Mutating a minibinder against an XRE-family transcriptional regulator

The target is a Streptosporangiales transcriptional regulator with an XRE-family helix-turn-helix domain.

Target sequence, possibly one domain of the protein: MDAATRGQTIRRARKRRNLSQAALAGLVGRSESWLSQVERGKRKVDSHEALTRPAEVLRIDIRDLTGDEASDRIGARYAW

Starting binder sequence: SLEERRILEEIRRRARELLKNVDPNLDEPIGDVAEDIAEVILKEAVKKYGISALMKLFGVPEEEVLGEIADEVLKVYRELQ

This is the structural model for those sequences.
Amino acid sequence: MDAATRGQTIRRARKRRNLSQAALAGLVGRSESWLSQVERGKRKVDSHEALTRPAEVLRIDIRDLTGDEASDRIGARYAW
Amino acid sequence: SLEERRILEEIRRRARELLKNVDPNLDEPIGDVAEDIAEVILKEAVKKYGISALMKLFGVPEEEVLGEIADEVLKVYRELQ
Repeated sequence: MDAATRGQTIRRARKRRNLSQAALAGLVGRSESWLSQVERGKRKVDSHEALTRPAEVLRIDIRDLTGDEASDRIGARYAW
Repeated sequence: SLEERRILEEIRRRARELLKNVDPNLDEPIGDVAEDIAEVILKEAVKKYGISALMKLFGVPEEEVLGEIADEVLKVYRELQ
């Protein structure tokens, strides 16, 4: 999963939870600037460790954020 | 220092100016707007003061300077509300 797709996933999940960027950034222990960069695909966040807390807060599967090679194939299957 | 205070005040002054040009009806998160404004300010400040002065001002490595400026823009934005 590339940084743009990961960022879009985070932004959509945040909006579904009705959280501001400030609120989510605070809950994950990061700055609002950091979150903006991540959501816009300008900052690479690709370690499992760095994605664990965001996935917990957003209540999504961490695999929605890691985008492993199996996820790419699964994603194409579900696009139908 | 006096020089650092002057640099920071210039950054805040430019943030106020650029924030006045933001469409109040934009449907964008303010963090994204602040990042865009910070990119403009960063280019100007590097040209005027150099990247080393900015790193020293914020106490961060070069790659984090943009984020520090964006945080200042956000502080200014909230002061104007």

All structures and outcomes here are computational predictions, and none comes from an assay.

Round 1. Q: Does L66F, in the binder's helix 4, improve predicted binding over the starting design, our first incumbent? A: No, it makes it worse. Leu66 only grazes the target's Gln37, and with phenylalanine there the complex has no reliable pose. The ring may be too bulky for this edge of the interface.

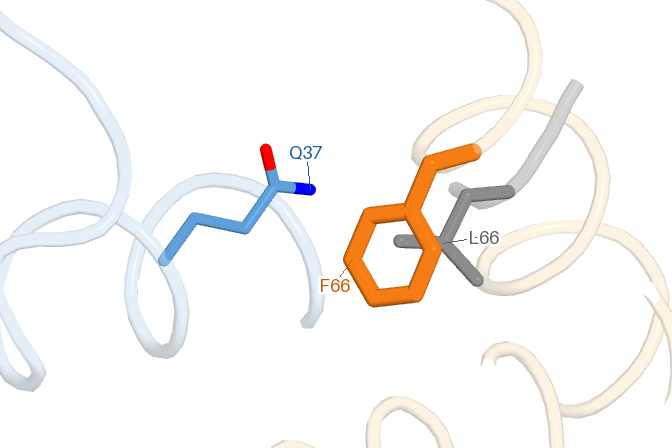
L66F beside the target's Gln37, with the old side chain gray, the new one orange and target residues blue. Only one of the repeated predictions is pictured each time, with dashes for its possible hydrogen bonds; the text goes by what most predictions agree on, which may be fewer bonds.

Round 2. Q: What is the verdict on D71S, also in helix 4: tighter, looser or the same predicted binding? A: Looser. Asp71 makes only slight contact with the target's Ser31 and Ser33, and the serine variant finds no dependable placement. Shortening the side chain and removing its charge probably weakens an already marginal contact.

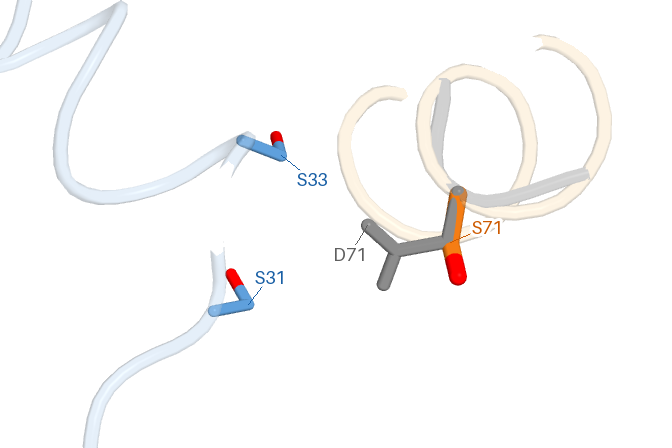
D71S, laid onto the incumbent's pose, near the target's Ser31 and Ser33.

Round 3. Q: Does D36H, in helix 2, give better predicted affinity than the incumbent has? A: No, poorer affinity. Asp36 forms a salt bridge with the target's Arg40. Histidine has no negative charge to offer that arginine, which may be why the variant cannot be placed with confidence.

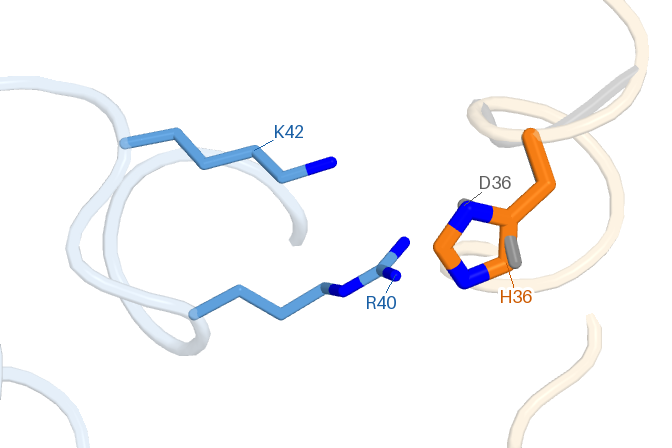
D36H, overlaid on the incumbent's pose, with the target's Arg40 and Lys42.

Round 4. Q: Do E35D and E39R, together in helix 2, hurt or help modelled binding? A: They hurt. Glu35 lies against the target's Ser33 and Gln37 and hydrogen-bonds to the latter, while Glu39 pairs with its Lys42. The variant's pose is uncertain. Aspartate may fall short of Gln37, and arginine may repel Lys42, but the two effects cannot be separated.

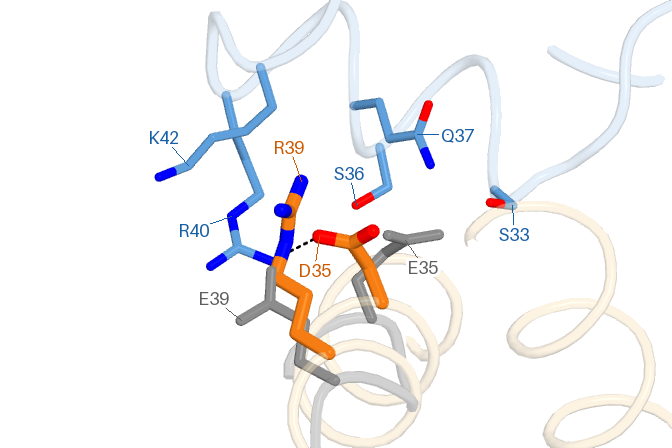
E35D and E39R with the target's Ser33, Gln37, Arg40 and Lys42.

Round 5. Q: Before G31Y, in helix 2, goes on the order sheet, is it expected to hurt binding? A: Yes, predicted binding suffers. The backbone of Gly31 hydrogen-bonds to the target's Gln21 and Ser36. Having no side chain probably lets it come that close, leaving little room for tyrosine, and no convincing complex emerges.

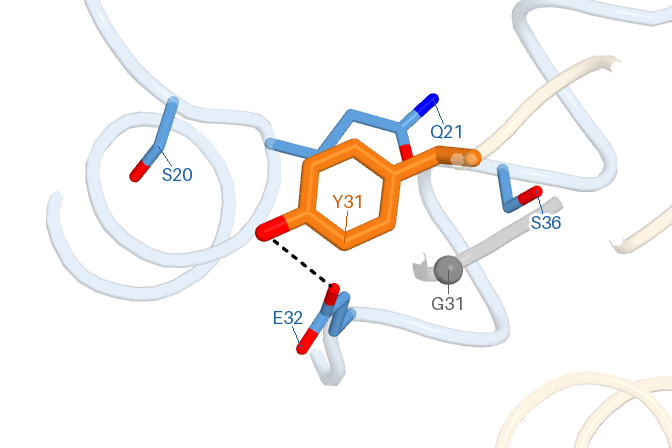
G31Y among the target's Gln21, Glu32 and Ser36.

Round 6. Q: Is D71E predicted to be affinity-enhancing, affinity-reducing or affinity-neutral? A: Affinity-enhancing. Where Asp71 just brushes the target's Ser31 and Ser33, Glu71 rests against both and hydrogen-bonds to the backbone of Ser33. The extra methylene seems to bring the carboxylate within reach of a backbone NH, a natural partner for it. The design with Glu71 becomes the incumbent.

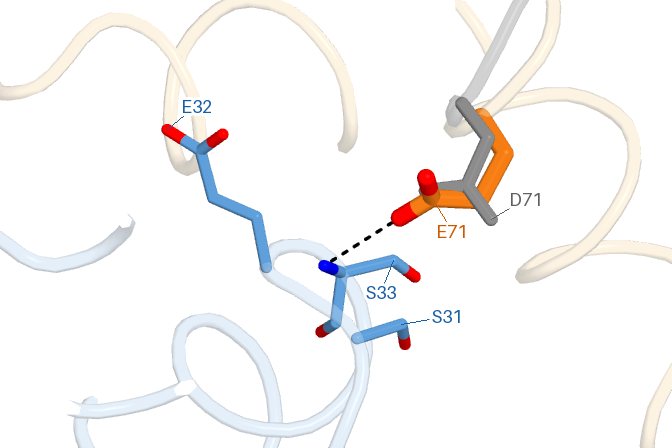
D71E beside the target's Ser31, Glu32 and Ser33.

Round 7. Q: Does I30F, in helix 2, improve computed binding? A: No, it makes it far worse. Ile30 has only a glancing contact with the target's Glu32, and the phenylalanine variant lacks a trustworthy pose. So small a contact does not explain the loss, though the ring could disturb packing next to the binder's Gly31 and Asp32.

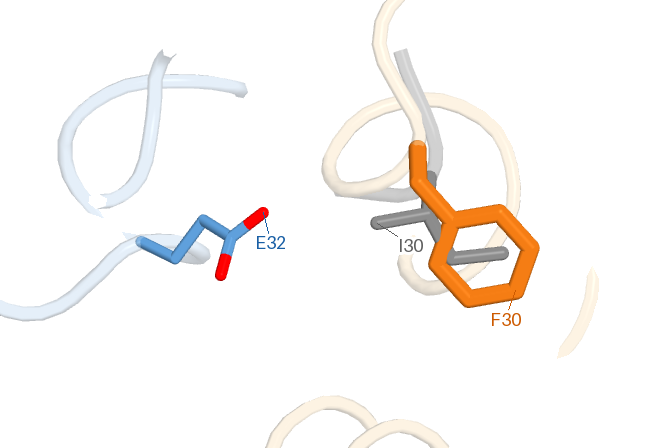
I30F near the target's Glu32.

Round 8. Q: Is modelled binding tighter, looser or the same with L74W, in helix 4? A: Much looser. Leu74 sits against the target's Glu32, whose side chain has a short nonpolar stretch that leucine can cover. Tryptophan is also hydrophobic but probably too large for the space, and the complex no longer settles into a clear arrangement.

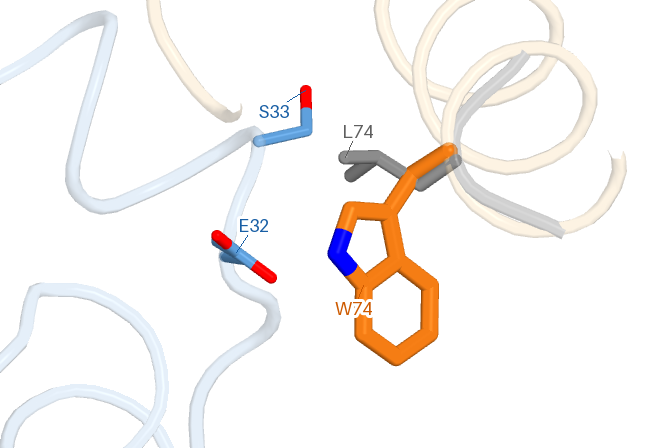
L74W, superposed on the incumbent's pose, with the target's Glu32 and Ser33.

Round 9. Q: Does V40K, in helix 2, give better predicted affinity than the incumbent has? A: Yes, far better affinity. Neither Val40 nor Lys40 of the binder holds a steady contact with the target, so contacts do not explain the gain. Lysine favors helices more than valine does and might stabilize this acidic one, but that is conjecture. Lys40 joins Glu71 in the new incumbent.

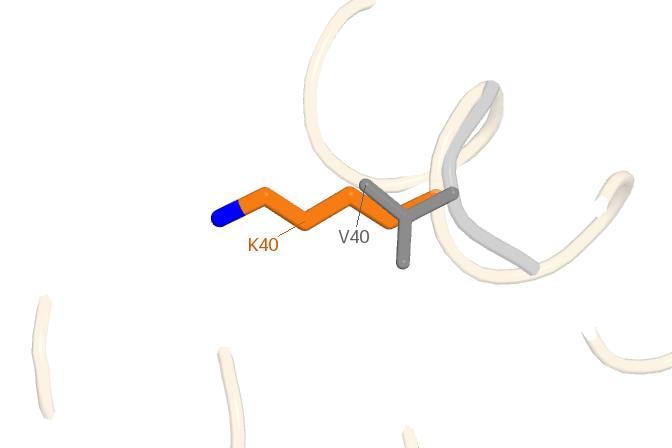
V40K, with no target residue close enough to be drawn.

Round 10. Q: Do E35R in helix 2 and E64R in helix 4 jointly hurt or help predicted binding? A: They hurt badly. In the incumbent, Glu35 hydrogen-bonds to the target's Ser33 and Gln37, and Glu64 forms a salt bridge with its Arg43. The variant has no secure pose. Two charge reversals facing a basic surface are plausibly repulsive, although each one's share is unknown.

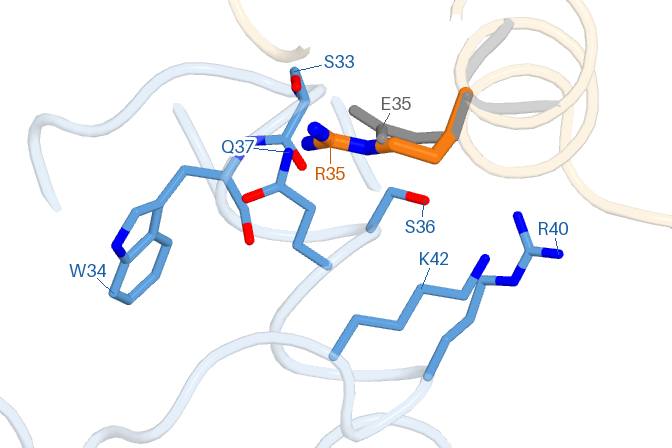
E35R, laid onto the incumbent's pose, with the target's Ser33, Gln37, Arg40 and Lys42.

Round 11. Q: Before ordering D32Q with E35Q, both in helix 2, should we expect them to hurt binding? A: Yes, predicted binding suffers greatly. The binder's Asp32 forms a salt bridge with the target's Arg11, hydrogen-bonds to Gln21 and Ser36, and meets Arg40 through packing and a backbone hydrogen bond. Glu35 engages the target's Ser33 and Gln37. Glutamines can still hydrogen-bond but carry no charge, and the variant docks unconvincingly. Either mutation, or both, could be responsible.

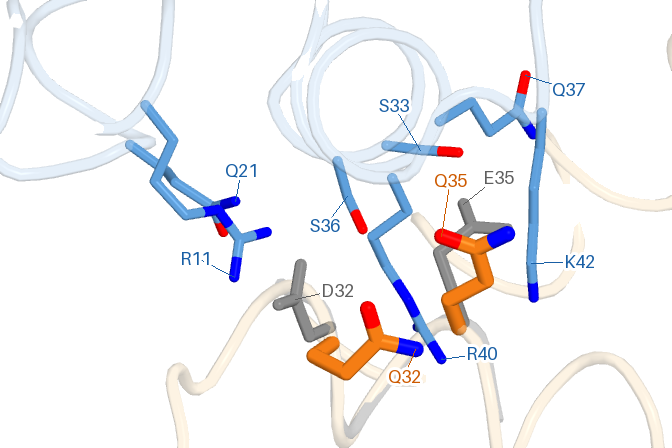
D32Q and E35Q, overlaid on the incumbent's pose, with the target's Arg11, Gln21, Ser33, Ser36, Gln37 and Arg40.

Round 12. Q: Which category does the prediction give E71R: affinity-enhancing, affinity-reducing or affinity-neutral? A: Strongly affinity-reducing. Glu71 lies along the target's Ser31 and Ser33, and in the incumbent it hydrogen-bonds to the backbone of both Glu32 and Ser33. Arginine's side chain donates hydrogen bonds where this site appears to need an acceptor, and no reliable pose remains.

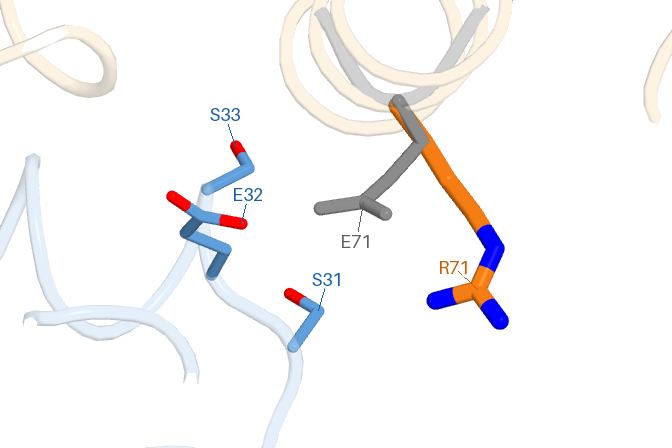
E71R, superposed on the incumbent's pose, beside the target's Ser31, Glu32 and Ser33.

Round 13. Q: Does P29E, in the loop before helix 2, improve predicted binding? A: No, it makes it much worse. Pro29 rests on the target's Gln21. Glu29 keeps that contact and adds salt bridges to the target's Arg14 and Lys15, so the contacts alone would suggest a gain. Proline's rigidity may matter more, by shaping the loop that leads into the binder's Gly31 and Asp32.

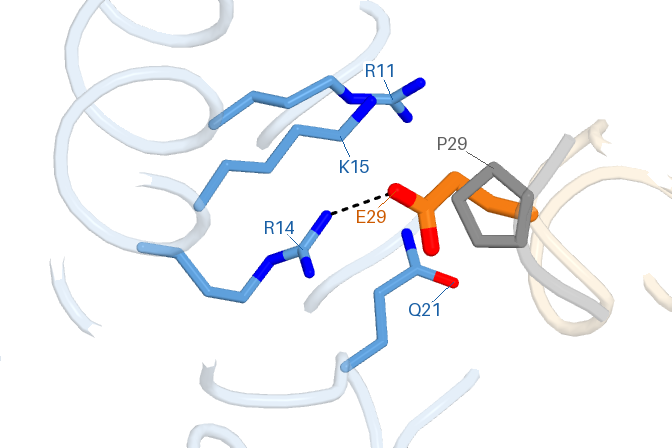
P29E with the target's Arg11, Arg14, Lys15 and Gln21.

Round 14. Q: What is the verdict on G31Y with D32N: tighter, looser or the same computed binding? A: Far looser. The binder's Gly31 and Asp32 both hydrogen-bond to the target's Gln21 and Ser36, and the variant cannot be positioned with any certainty. Asparagine keeps aspartate's size but lacks the charge that pairs with the target's Arg11. Since G31Y is already unfavorable alone in round 5, the cost of D32N itself stays unknown.

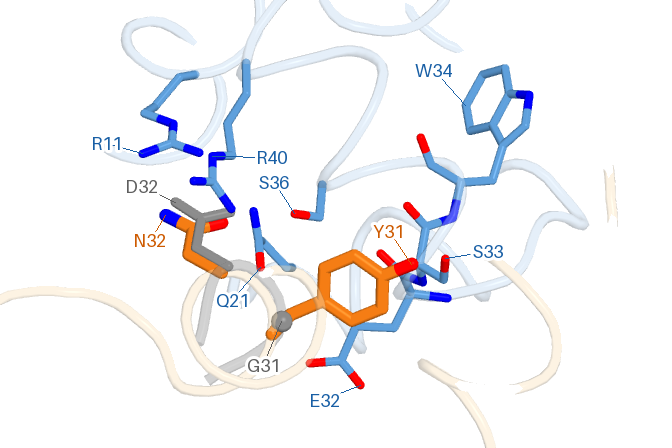
G31Y and D32N, laid onto the incumbent's pose, with the target's Arg11, Gln21, Ser36 and Arg40.

Round 15. Q: Do E39D in helix 2 and E71L in helix 4 give better predicted affinity than the incumbent has? A: No, much poorer affinity. Glu39 pairs with the target's Lys42, and Glu71 bonds to the backbone of its Glu32 and Ser33. Aspartate shortens the first reach, leucine's side chain cannot hydrogen-bond at all, and the resulting pose is doubtful. The other position 71 variants make leucine a suspect, but this pair does not isolate it.

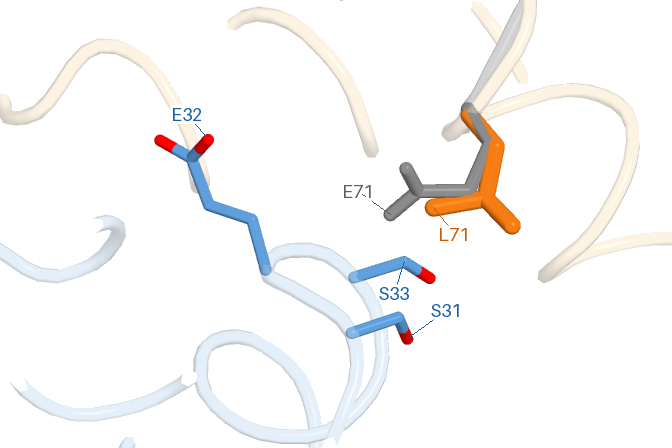
E71L, overlaid on the incumbent's pose, near the target's Ser31, Glu32 and Ser33.

Round 16. Q: Does E35Y hurt or help modelled binding? A: It hurts severely. Glu35 fits against the target's Ser33 and Gln37 and hydrogen-bonds to both, whereas the tyrosine variant has no well-defined binding mode. This polar site seems to suit glutamate's length and charge, which would also fit the paired mutations that put aspartate, arginine or glutamine here.

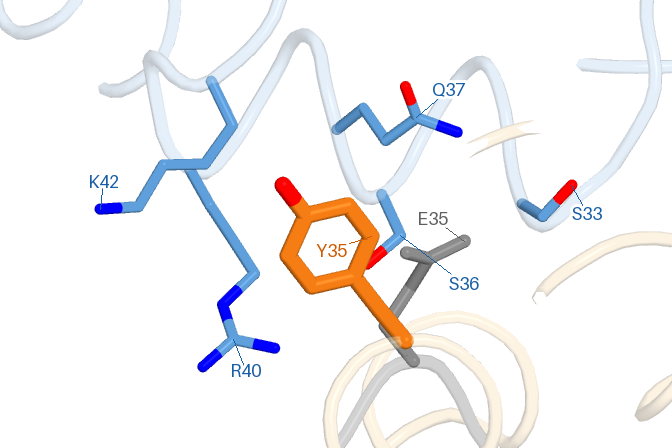
E35Y among the target's Ser33, Ser36, Gln37, Arg40 and Lys42.

Round 17. Q: Before L26Q, in a loop, and L66V, in helix 4, go on the order sheet, are they predicted to hurt binding? A: No, they actually help. Neither Leu26 nor Gln26 touches the target consistently, and Val66 skims its Gln37 just as Leu66 does. The salt bridge from Glu39 to the target's Lys42 even disappears, so contacts do not account for the gain, and neither mutation can take the credit alone. Both enter the incumbent.

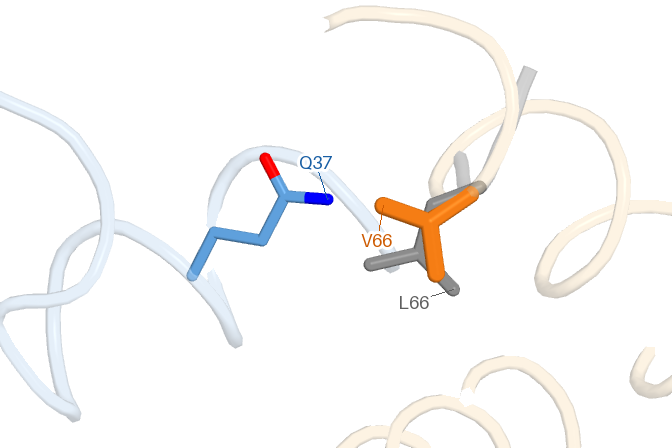
L66V beside the target's Gln37.

Round 18. Q: Is D32Q with E71Y predicted to be affinity-enhancing, affinity-reducing or affinity-neutral? A: Sharply affinity-reducing. The pair removes two well-connected carboxylates: Asp32, at the target's Arg11, Gln21 and Ser36, and Glu71, at the backbone of its Glu32 and Ser33. No credible pose is found. Losing either could be enough, and this round cannot tell them apart.

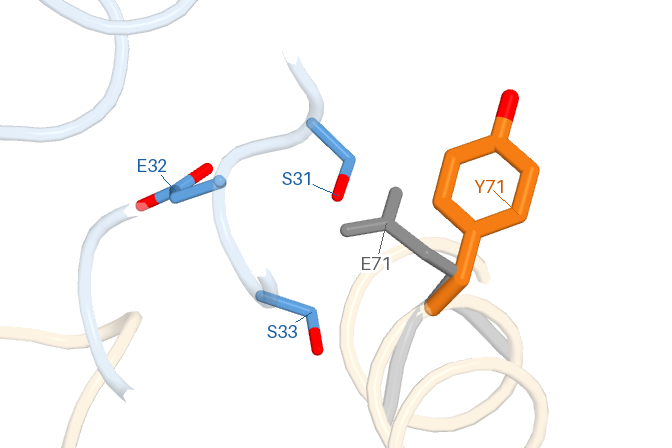
E71Y, superposed on the incumbent's pose, with the target's Ser31, Glu32 and Ser33.

Round 19. Q: Does L74D improve computed binding? A: No, it makes it far worse. Aspartate replaces the leucine lying against the target's Glu32, probably giving up nonpolar packing and setting like charges side by side. The placement becomes unreliable. Taken with L74W, this suggests that the position needs a medium-sized hydrophobic residue.

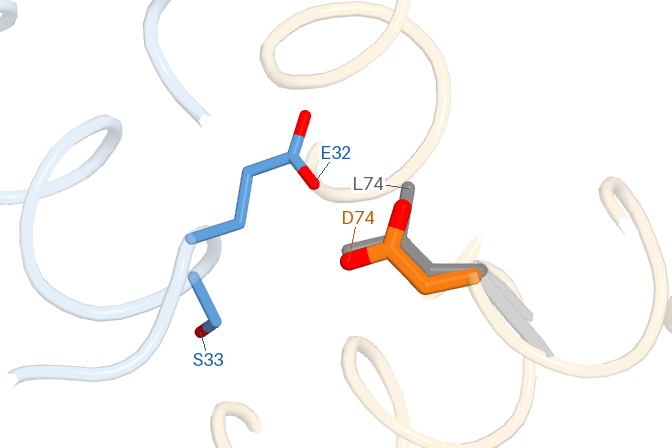
L74D, laid onto the incumbent's pose, near the target's Glu32 and Ser33.

The best design overall is the round 17 incumbent, carrying L26Q, V40K, L66V and D71E. Its interface is modelled with confidence, and its predicted binding is far better than that of the starting design.

Final binder sequence: SLEERRILEEIRRRARELLKNVDPNQDEPIGDVAEDIAEKILKEAVKKYGISALMKLFGVPEEEVVGEIAEEVLKVYRELQ

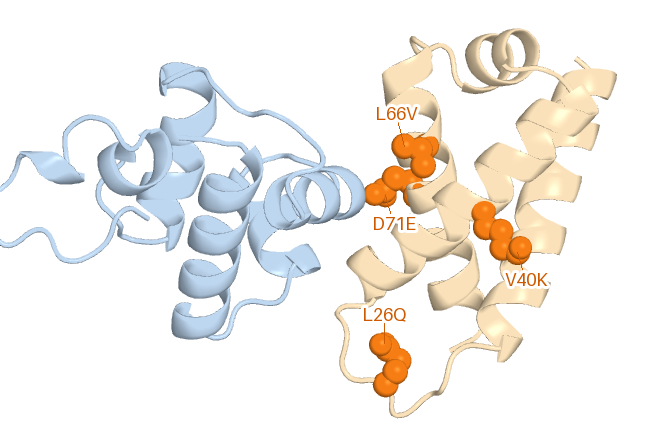
The whole final complex, with the target pale blue, the binder pale orange and the side chains that differ from the start as orange spheres.

What does this target want from a binder? The predictions favor carboxylates at well-matched distances. Asp32 engages the target's Arg11, Gln21, Ser36 and Arg40, Glu35 its Ser33 and Gln37, Asp36 its Arg40, and Glu64 its Arg43. Glu71 reaches the target's backbone at Glu32 and Ser33, doing better than the shorter aspartate. The case for Asp32 and Glu64 rests on their contacts and on paired mutations only.

Around these acids, the predictions favor Pro29 against the target's Gln21, Gly31 close to its Ser36, and Leu74 against its Glu32. They also favor the binder's Lys40, and Gln26 with Val66, for reasons the contacts do not reveal. They argue against neutralizing or reversing the acids at 32, 35, 36, 64 and 71, against aromatic bulk at 30, 31, 35, 66 and 74, and against an acid at 29 or 74. Salt bridges alone are a poor guide: P29E adds them and fares much worse, while the best design does without the one from Glu39 to the target's Lys42.